# Design notebook: a nanobody against a DUF3718 domain-containing protein

## The starting design and how it sits

The target is a DUF3718 domain-containing protein from Pseudomonadota, and the binder is a nanobody, a single antibody domain with three variable loops (CDR1 to CDR3) on a framework. Every structure and every outcome below is the output of a structure prediction model, not a laboratory measurement. Numbering is sequential along each chain.

Target sequence: MVKIIGAALSLVFSIGAQASEFNWGELKRERIELELPLLTIQGSKGLLACAYVDVKTCEKTGEACAIVSGVKTHDDMLQRPVTQVSKAARQLGVETGMSGAQALHILR

Starting design: EVQLVESGGGQVETGGSLRLSCQASGSTDKIESTAWFRQRPGKEREFVATIYLDGDSTTYGSSVKGRFTISRDNAKSTVYLQMNSLKPEDTAVYYCYAEYNRSDSWGQGTQVTVSS

Computed backbone of the complex, before any changes:
């Protein structure tokens, strides 16, 4: 019969205490295998990329780009500080020194 | 595995000050950075400030630089946001955000209202 009872309210609050993996949502992750992987994470407003991507090119195209270095996976990019920010990304509120994950919350 | 609880929000007049607290529990020794974001009425969530817990380096959003200060107390697993010279434009729900071990957590938010 009914196994799940109205006591679920306290269980719902307990769920909020659980740790969770970063929510990638509709972010598009790409990887190209080179000597070091070329890594990009594309959001609706702009791009977080590894150092293979030149921020000066993003300036020329008007793209919002934020660059992180020293990364081998998309997960690595989340915790690395952004070292370069294109003008368009700065206008969206991306700052050097924020983490990749923080930048992604702006660029998605 | 990391839970964040914000406190210290409330109503304050233009020019006033508030201090927000973000207390972390759970696997707090794994936290690598803590940040504040805010969501103003009708706006998307925006970056406010971050502090990295390995060296206390900080970064601020351009709209709050010089007015807000992020700091931490490791002994209490607490990060603070000191907000000075508050403006009506600072009215928002303020969220604590932490990164740890390729994961992240958000707090539930605390309301700050700055009246004219």
């Amino acid at each position: 019969m009914v196994k799940i009872i109205g006591a679920a309210l306290s269980l719902v609050f307990s769920i909020g205490a659980q740790a969770s993996e970063f929510n990638w949502g509709e972010l598009k992750r790409e990887r190209i295998e080179l000597e070091l992987p070329l890594l990009t994470i594309q959001g609706s407003k702009g791009l977080l990329a590894c150092a293979y991507v030149d921020v000066k090119t993003c300036e020329k195209t008007g793209e919002a780009c934020a660059i992180v270095s020293g990364v081998k996976t998309h997960d690595d990019m989340l915790q690395r500080p952004v070292t370069q920010v294109s003008k368009a990304a700065r206008q969206l509120g991306v700052e050097t020194g924020m983490s990749g994950a923080q930048a992604l919350h702006i660029l998605r | 595995e990391v839970q964040l609880v914000e406190s210290g929000g409330g109503q304050v007049e233009t020019g006033g000050s508030l201090r927000l607290s973000c207390q972390a529990s759970g696997s707090t020794d794994k936290i690598e950075s803590t940040a504040w974001f805010r969501q103003r009425p009708g706006k998307e969530r925006e970056f406010v400030a971050t502090i990295y817990l390995d060296g206390d380096s900080t970064t601020y959003g351009s709209s709050v630089k010089g007015r807000f200060t992020i700091s931490r107390d490791n002994a209490k697993s607490t990060v603070y946001l000191q907000m000075n010279s508050l403006k009506p434009e600072d009215t928002a729900v303020y969220y604590c955000y932490a990164e740890y071990n390729r994961s992240d957590s958000w707090g539930q938010g605390t309301q700050v209202t700055v009246s004219s």

In the modelled complex, CDR3 does much of the work. Binder Y97 packs on Q102 and H105 of a target helix and hydrogen-bonds to H105, while binder E99 hydrogen-bonds to target S99 and Q102. Further along the loop, R102 packs on target D75 and forms a salt bridge with D76, S103 hydrogen-bonds to the backbone of S20 in a target strand, and D104 packs on F22 in a target loop.

CDR2 covers the target's 95–99 loop: binder Y52 packs on G97 and its side chain hydrogen-bonds to the backbone of G97, M98 and S99. T59 packs on G97, and T50 hydrogen-bonds to Q102. In CDR1, E32 hydrogen-bonds to target Q79. The framework adds F37 on Q102 and H105, F47 on E95 and M98, and a salt bridge from E44 to target K45.

Each mutant below is compared with the working design, meaning the best one so far.

## Y52K + E99L

The double mutant Y52K + E99L is predicted to bind much worse, so the working design stays as it is. Y52 in CDR2 is giving up its packing on target G97 and its hydrogen bonds to the loop backbone; E99 in CDR3 is giving up hydrogen bonds to target S99 and Q102. The model finds no placement it trusts for the mutant. Leucine cannot hydrogen-bond through its side chain, which probably hurts, but the pair leaves the blame unshared.

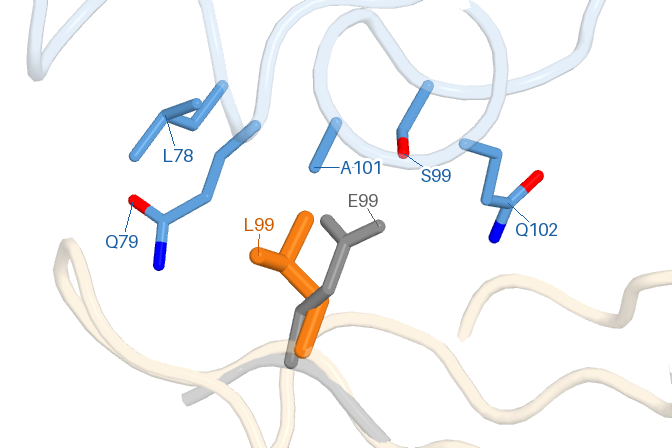
E99L drawn on the earlier design's pose, with target residues S99 and Q102 among those shown; the old side chain is gray, the new one orange and the target blue. The close-ups each come from a single predicted structure, whose polar contacts are dashed; the description keeps to bonds found in a majority of the models.

## Y97W + S103T

With Y97W + S103T, both in CDR3, the modelled interface deteriorates badly, and neither change is kept. Y97 packs on target Q102 and H105 and hydrogen-bonds to H105; S103 reaches the backbone of S20. No reliable pose emerges for the mutant. Tryptophan is aromatic but bulkier than tyrosine, so it may not fit the same space, though S103T could share the responsibility.

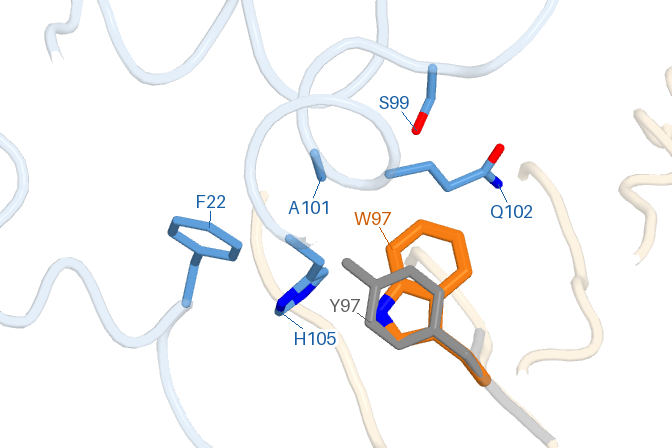
Y97W drawn on the earlier design's pose, near target residues Q102 and H105.

## Y97H + D104Q

The predicted effect of Y97H + D104Q is strongly negative, and the working design is unchanged. Y97 serves the target helix at Q102 and H105, while D104, near the end of CDR3, packs on target F22. The mutant's contacts cannot be read with confidence. Histidine's ring is smaller than tyrosine's and may cover the helix less well; what D104Q contributes is unclear from this pair.

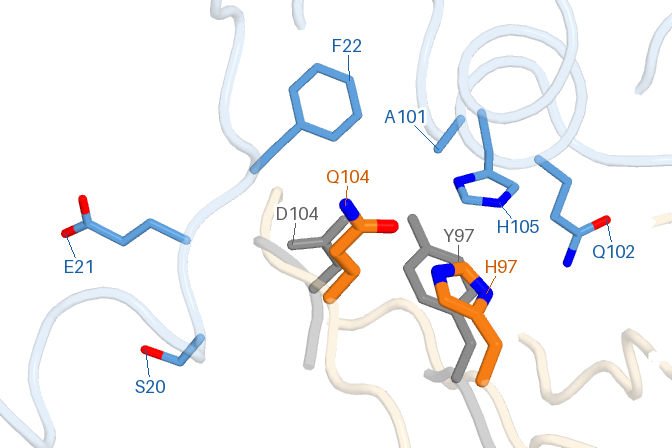
Y97H and D104Q, with target residues F22, Q102 and H105 among those shown.

## Y97H

Y97H by itself is also predicted to bind much worse, and it is dropped. Here the cause is isolated: replacing this one tyrosine is enough to lose a dependable pose. The old side chain both packs on target Q102 and H105 and hydrogen-bonds to H105. Histidine keeps some aromatic and polar character, so the likely shortfall is tyrosine's larger size.

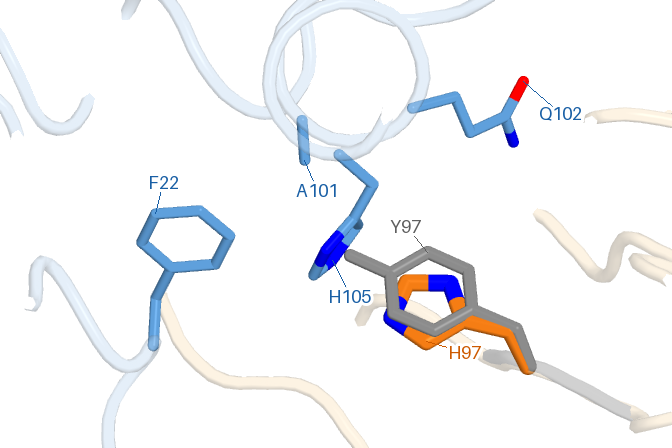
Y97H drawn on the earlier design's pose, near target residues Q102 and H105.

## T59N + E99H

For T59N + E99H the modelled interface again deteriorates greatly, and both changes are set aside. T59 in CDR2 packs on target G97; E99 in CDR3 hydrogen-bonds to target S99 and Q102. The model does not commit to a position for the mutant. Histidine lacks glutamate's negative charge, a plausible part of the problem, but T59N is not tested separately.

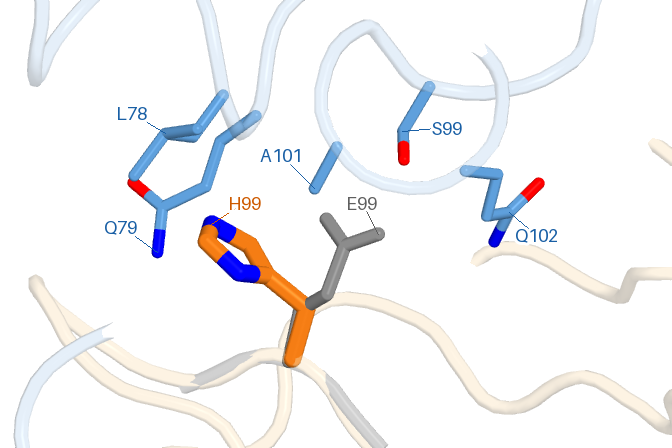
E99H drawn on the earlier design's pose, near target residues S99 and Q102.

## R102K

R102K is predicted to bind worse, a plain loss rather than a drastic one, and the arginine stays. In CDR3, R102 packs on target D75 and forms a salt bridge with D76. Lysine keeps the positive charge, so charge alone does not account for the drop. The mutant's pose is too uncertain to show what changes, and the contacts leave the result unexplained.

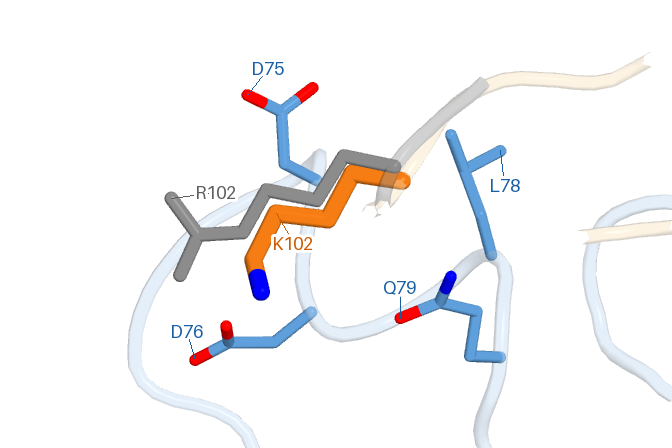
R102K drawn on the earlier design's pose, near target residues D75 and D76.

## S33T + E99F

The mutant S33T + E99F is predicted to bind far worse, and the working design carries on without it. S33 in CDR1 makes only marginal contact with target Q102, whereas E99 hydrogen-bonds to both S99 and Q102. No trustworthy arrangement is found for the new side chains. Phenylalanine offers neither charge nor hydrogen bonding, which probably suits this polar patch poorly, though the two changes are not separated.

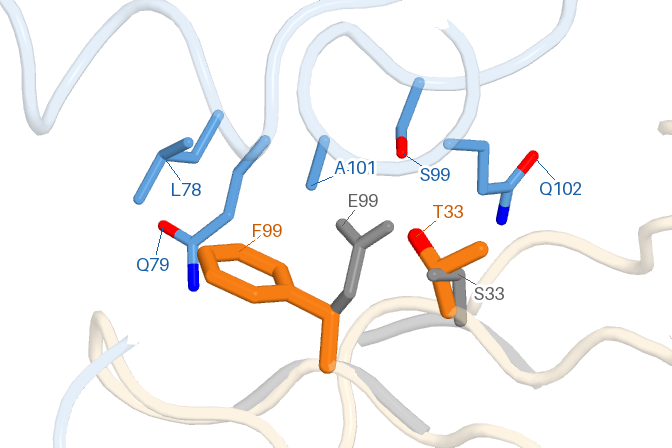
S33T and E99F drawn on the earlier design's pose, near target residues S99 and Q102.

## D104E

D104E is predicted to bind much better, and it becomes the new working design. At the end of CDR3, D104 packs on target F22. E104 keeps that packing and adds a hydrogen bond to H105, along with a backbone-to-backbone hydrogen bond with S20. The likely reason is length: the charge is the same, but glutamate reaches further.

Nearby contacts shift too. Binder S33 now hydrogen-bonds to target Q102, and the backbone of binder N101 to Q79. In exchange, Y97 loses its hydrogen bond to H105, though it still packs there, and E99 keeps S99 but loses Q102.

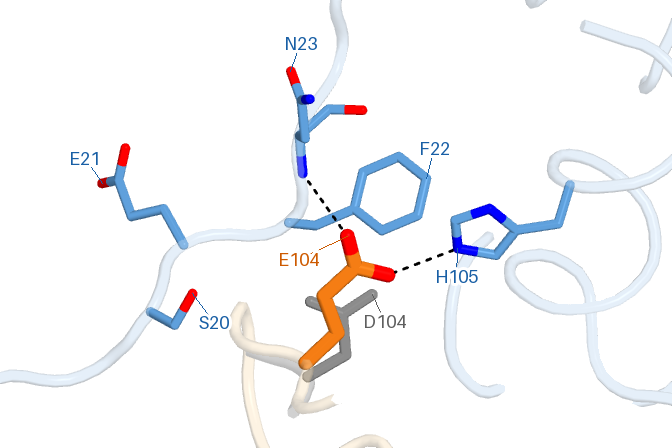
D104E, with target residues S20, F22 and H105 among those shown.

## Y52H + Y97N

Y52H + Y97N has a strongly negative predicted effect, so the working design keeps both tyrosines. In CDR2, H52 retains a hydrogen bond to the backbone of target G97 but loses the one to S99 and the packing on G97. In CDR3, N97 has no lasting contact with the target, where Y97 packed on Q102 and H105. Asparagine is small and has no ring, which probably explains the lost packing.

New packing by binder T59 on E95 and by E99 on Q102 does not make up the difference.

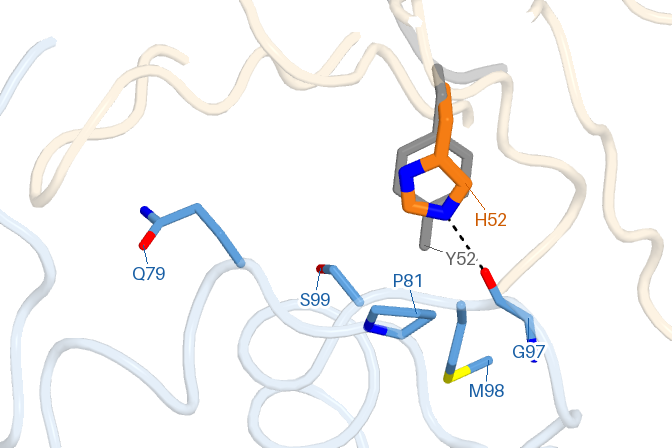
Y52H, with target residues G97, M98 and S99 among those shown.

## E99Q + Y100G

The modelled interface deteriorates severely with E99Q + Y100G, and neither change is carried forward. E99 hydrogen-bonds to target S99; its CDR3 neighbour Y100 only grazes Q79. The prediction gives no firm pose. Glutamine is close to glutamate in size and remains polar, so the missing charge may matter, but Y100G also removes a large side chain and could be involved.

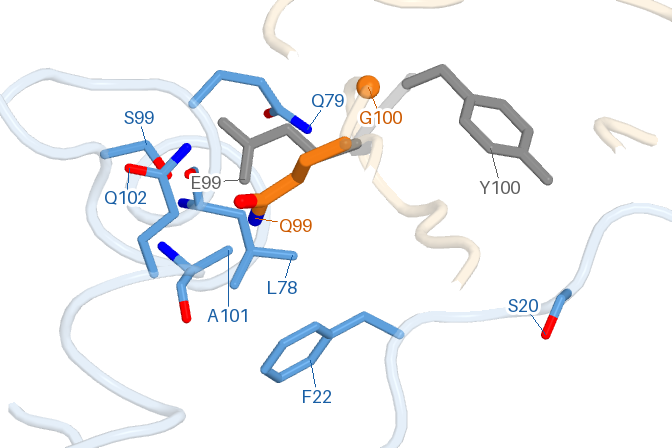
E99Q and Y100G drawn on the earlier design's pose, near target residues Q79, S99 and Q102.

## Y100N

Y100N is predicted to bind worse, again plainly rather than drastically, and Y100 is retained. The tyrosine has only slight contact with target Q79, and N100 has no stable contact at all. Packing of binder A35 on target Q102 also disappears. So little direct contact is at stake that the contacts do not fully explain the loss; the tyrosine's bulk may help to hold CDR3 in shape.

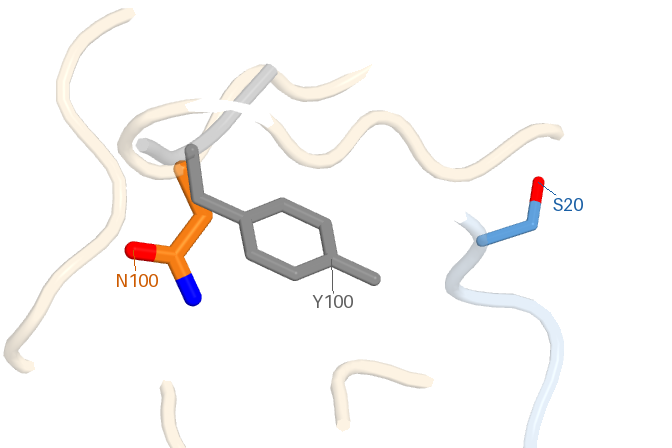
Y100N, with target residue S20 shown.

## E99R

E99R is predicted to bind far worse, and the working design keeps its glutamate. This is a test of position 99 alone. E99 hydrogen-bonds to target S99, and the mutant yields no pose worth interpreting. Arginine is polar and can hydrogen-bond, but it is larger and reverses the charge, and either difference could be responsible.

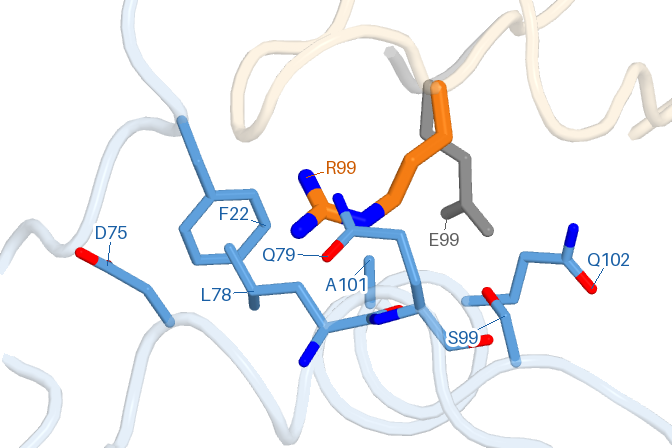
E99R drawn on the earlier design's pose, near target residues S99 and Q102.

## Y97D + E104P

With Y97D + E104P, the predicted effect is heavily negative, and both changes are discarded. Y97 packs on target Q102 and H105. E104 hydrogen-bonds to H105, packs on F22 and pairs with S20 through its backbone. The mutant's placement is left unresolved. Aspartate has no ring to pack with, and proline lacks the backbone NH that other residues have, so either change could do harm.

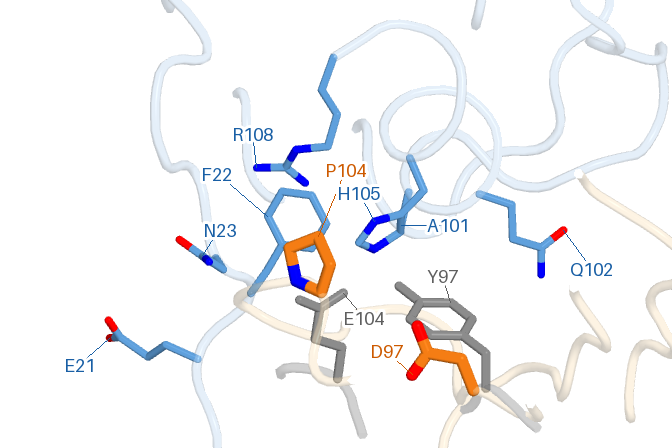
Y97D and E104P drawn on the earlier design's pose, near target residues F22, Q102 and H105.

## E99D

E99D is predicted to bind much worse, so E99 remains. This is the mildest swap at the position, and D99 even keeps the hydrogen bond to target S99. What vanishes lies around it: the hydrogen bond from binder S33 to Q102, the packing of A35 on Q102, and the backbone hydrogen bond from N101 to Q79. Aspartate carries the same charge on a shorter side chain, so length probably matters here.

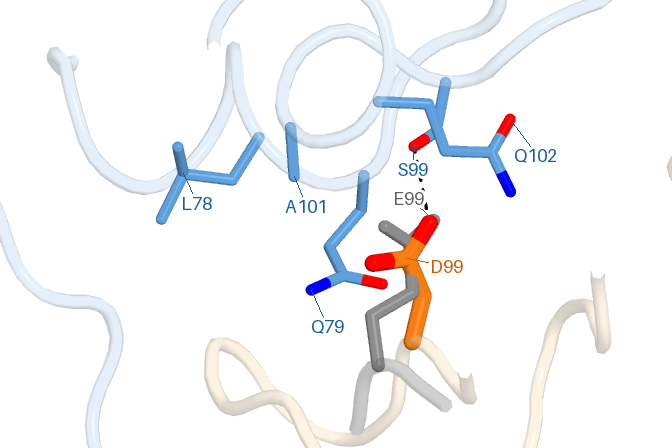
E99D, with target residues S99 and Q102 among those shown.

## R102T + S103R

R102T + S103R is predicted to bind better, and the pair joins the working design. In the previous working design, R102 forms a salt bridge with target D75. T102 gives that up, keeps its packing on D75 and its backbone pairing with F22, and gains a hydrogen bond to E21. S103 had been only skimming the S20–F22 stretch; R103 packs on S20 and E21 and forms a salt bridge with E21.

The opposite charges of R103 and E21 offer a likely reason, though the two changes are not tested apart. Binder E99 also regains its hydrogen bond to Q102, and Q108 now packs on A17.

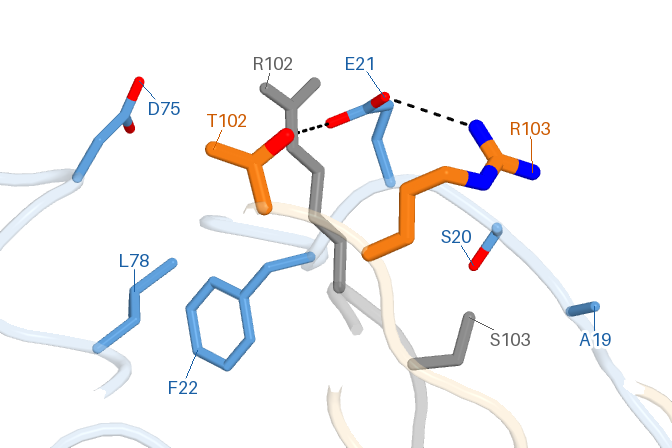
R102T and S103R, with target residues S20, E21 and D75 among those shown.

## Y97K

Y97K is predicted to bind far worse, and the working design is unaltered. Y97 packs on target Q102 and H105, and with lysine there the model no longer offers a convincing pose. Lysine is long but has no aromatic ring and adds a positive charge, probably a poor replacement for a packing residue.

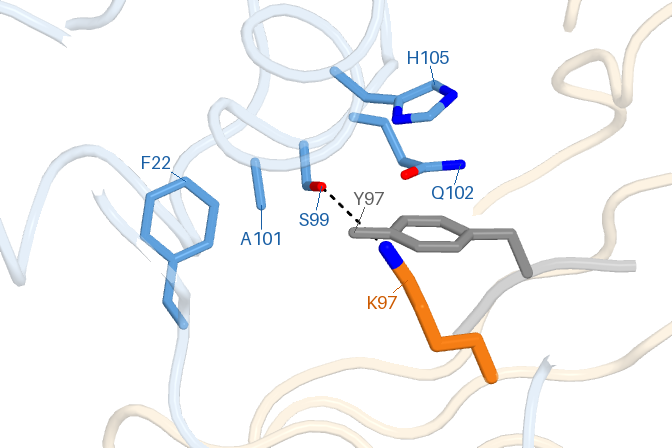
Y97K drawn on the earlier design's pose, near target residues Q102 and H105.

## Y52T + R103S

For Y52T + R103S the modelled interface deteriorates sharply, and both residues stay as they were. Y52 packs on target G97 and hydrogen-bonds to the backbone of G97 and S99; R103 holds its salt bridge with E21. The mutant has no well-defined pose. Threonine is much smaller than tyrosine and serine cannot form the salt bridge, so both losses may count.

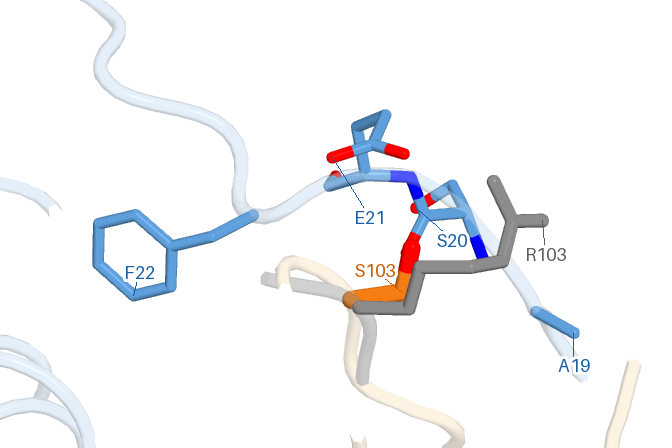
R103S drawn on the earlier design's pose, near target residues S20 and E21.

## E32G + N101G

E32G + N101G is predicted to bind better, and both glycines enter the working design. G32 in CDR1 loses the packing and hydrogen bond that E32 made with target Q79. G101 in CDR3 keeps its hydrogen bond to Q79, as expected of a contact made by the backbone.

Elsewhere, binder T59 gains a hydrogen bond to the backbone of T96, while A35 loses packing on Q102 and Q108 loses A17. This mixed exchange does not clearly account for the gain, and the two changes remain unseparated.

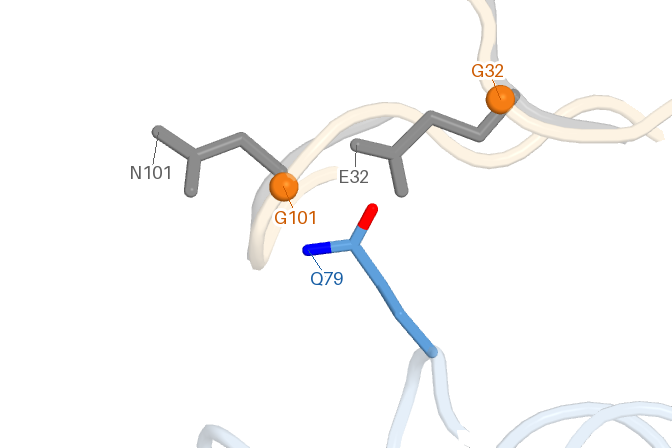
E32G and N101G, with target residue Q79 shown.

## A35E

A35E is predicted to bind much worse, and the alanine is kept. A35, in CDR1, barely meets target Q102, and the mutant has no pose that can be relied on. Glutamate is larger and charged, and there may be no room for it at this spot.

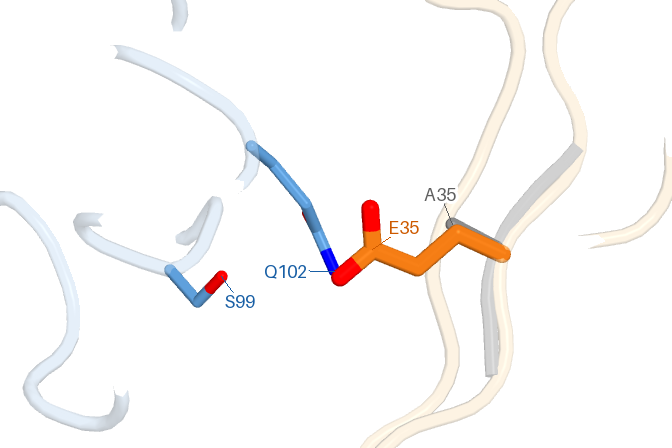
A35E drawn on the earlier design's pose, near target residues S99 and Q102.

## The final design

The best design overall is the starting nanobody with E32G, N101G, R102T, S103R and D104E. It is predicted to bind far better than the start, and its modelled interface is confident.

Final design: EVQLVESGGGQVETGGSLRLSCQASGSTDKIGSTAWFRQRPGKEREFVATIYLDGDSTTYGSSVKGRFTISRDNAKSTVYLQMNSLKPEDTAVYYCYAEYGTRESWGQGTQVTVSS

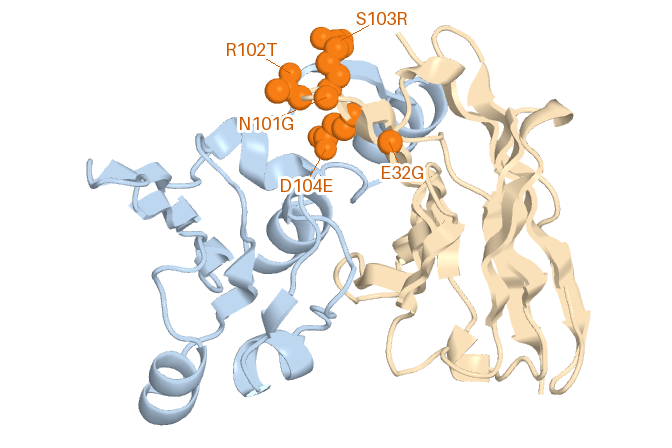
The whole final complex, with the target in pale blue, the binder in pale orange, and the side chains that differ from the start as orange spheres.

## What this target wants from a binder

The predictions favor a large aromatic residue at binder position 97, packed on target Q102 and H105. Tyrosine outperforms every replacement tried. Histidine and lysine fail alone; tryptophan, asparagine and aspartate fail only in company, so the case against them is less certain.

Position 99 favors glutamate, facing target S99 and Q102. Shortening it to aspartate or swapping it for arginine is costly by itself. Leucine, phenylalanine, histidine and glutamine also fare badly, but always beside a second change.

Position 104 favors a long, negatively charged side chain that can reach H105 while packing on F22. The step from aspartate to glutamate is the clearest single gain. Glutamine and proline appear only in losing pairs.

At 102 and 103, threonine followed by arginine is favored as a pair, with R103 placed to meet the negative charge of target E21. Lysine at 102 is unfavorable in the starting design, but the success of threonine shows that a positive charge there is not essential.

In CDR2, tyrosine at 52 appears valuable for packing on G97 and bonding to the loop backbone, although each replacement was tried with another change. T59 and T50 support the same region; T50 was never varied.

Around the edges, glycines at 32 and 101 are favored together, which suggests that side chains there are dispensable. Y100 is worth keeping despite its slight contact, and position 35 should stay small and uncharged. The framework contacts from F37, F47 and E44 persist from start to finish but were not tested, so the safest course is to leave them alone.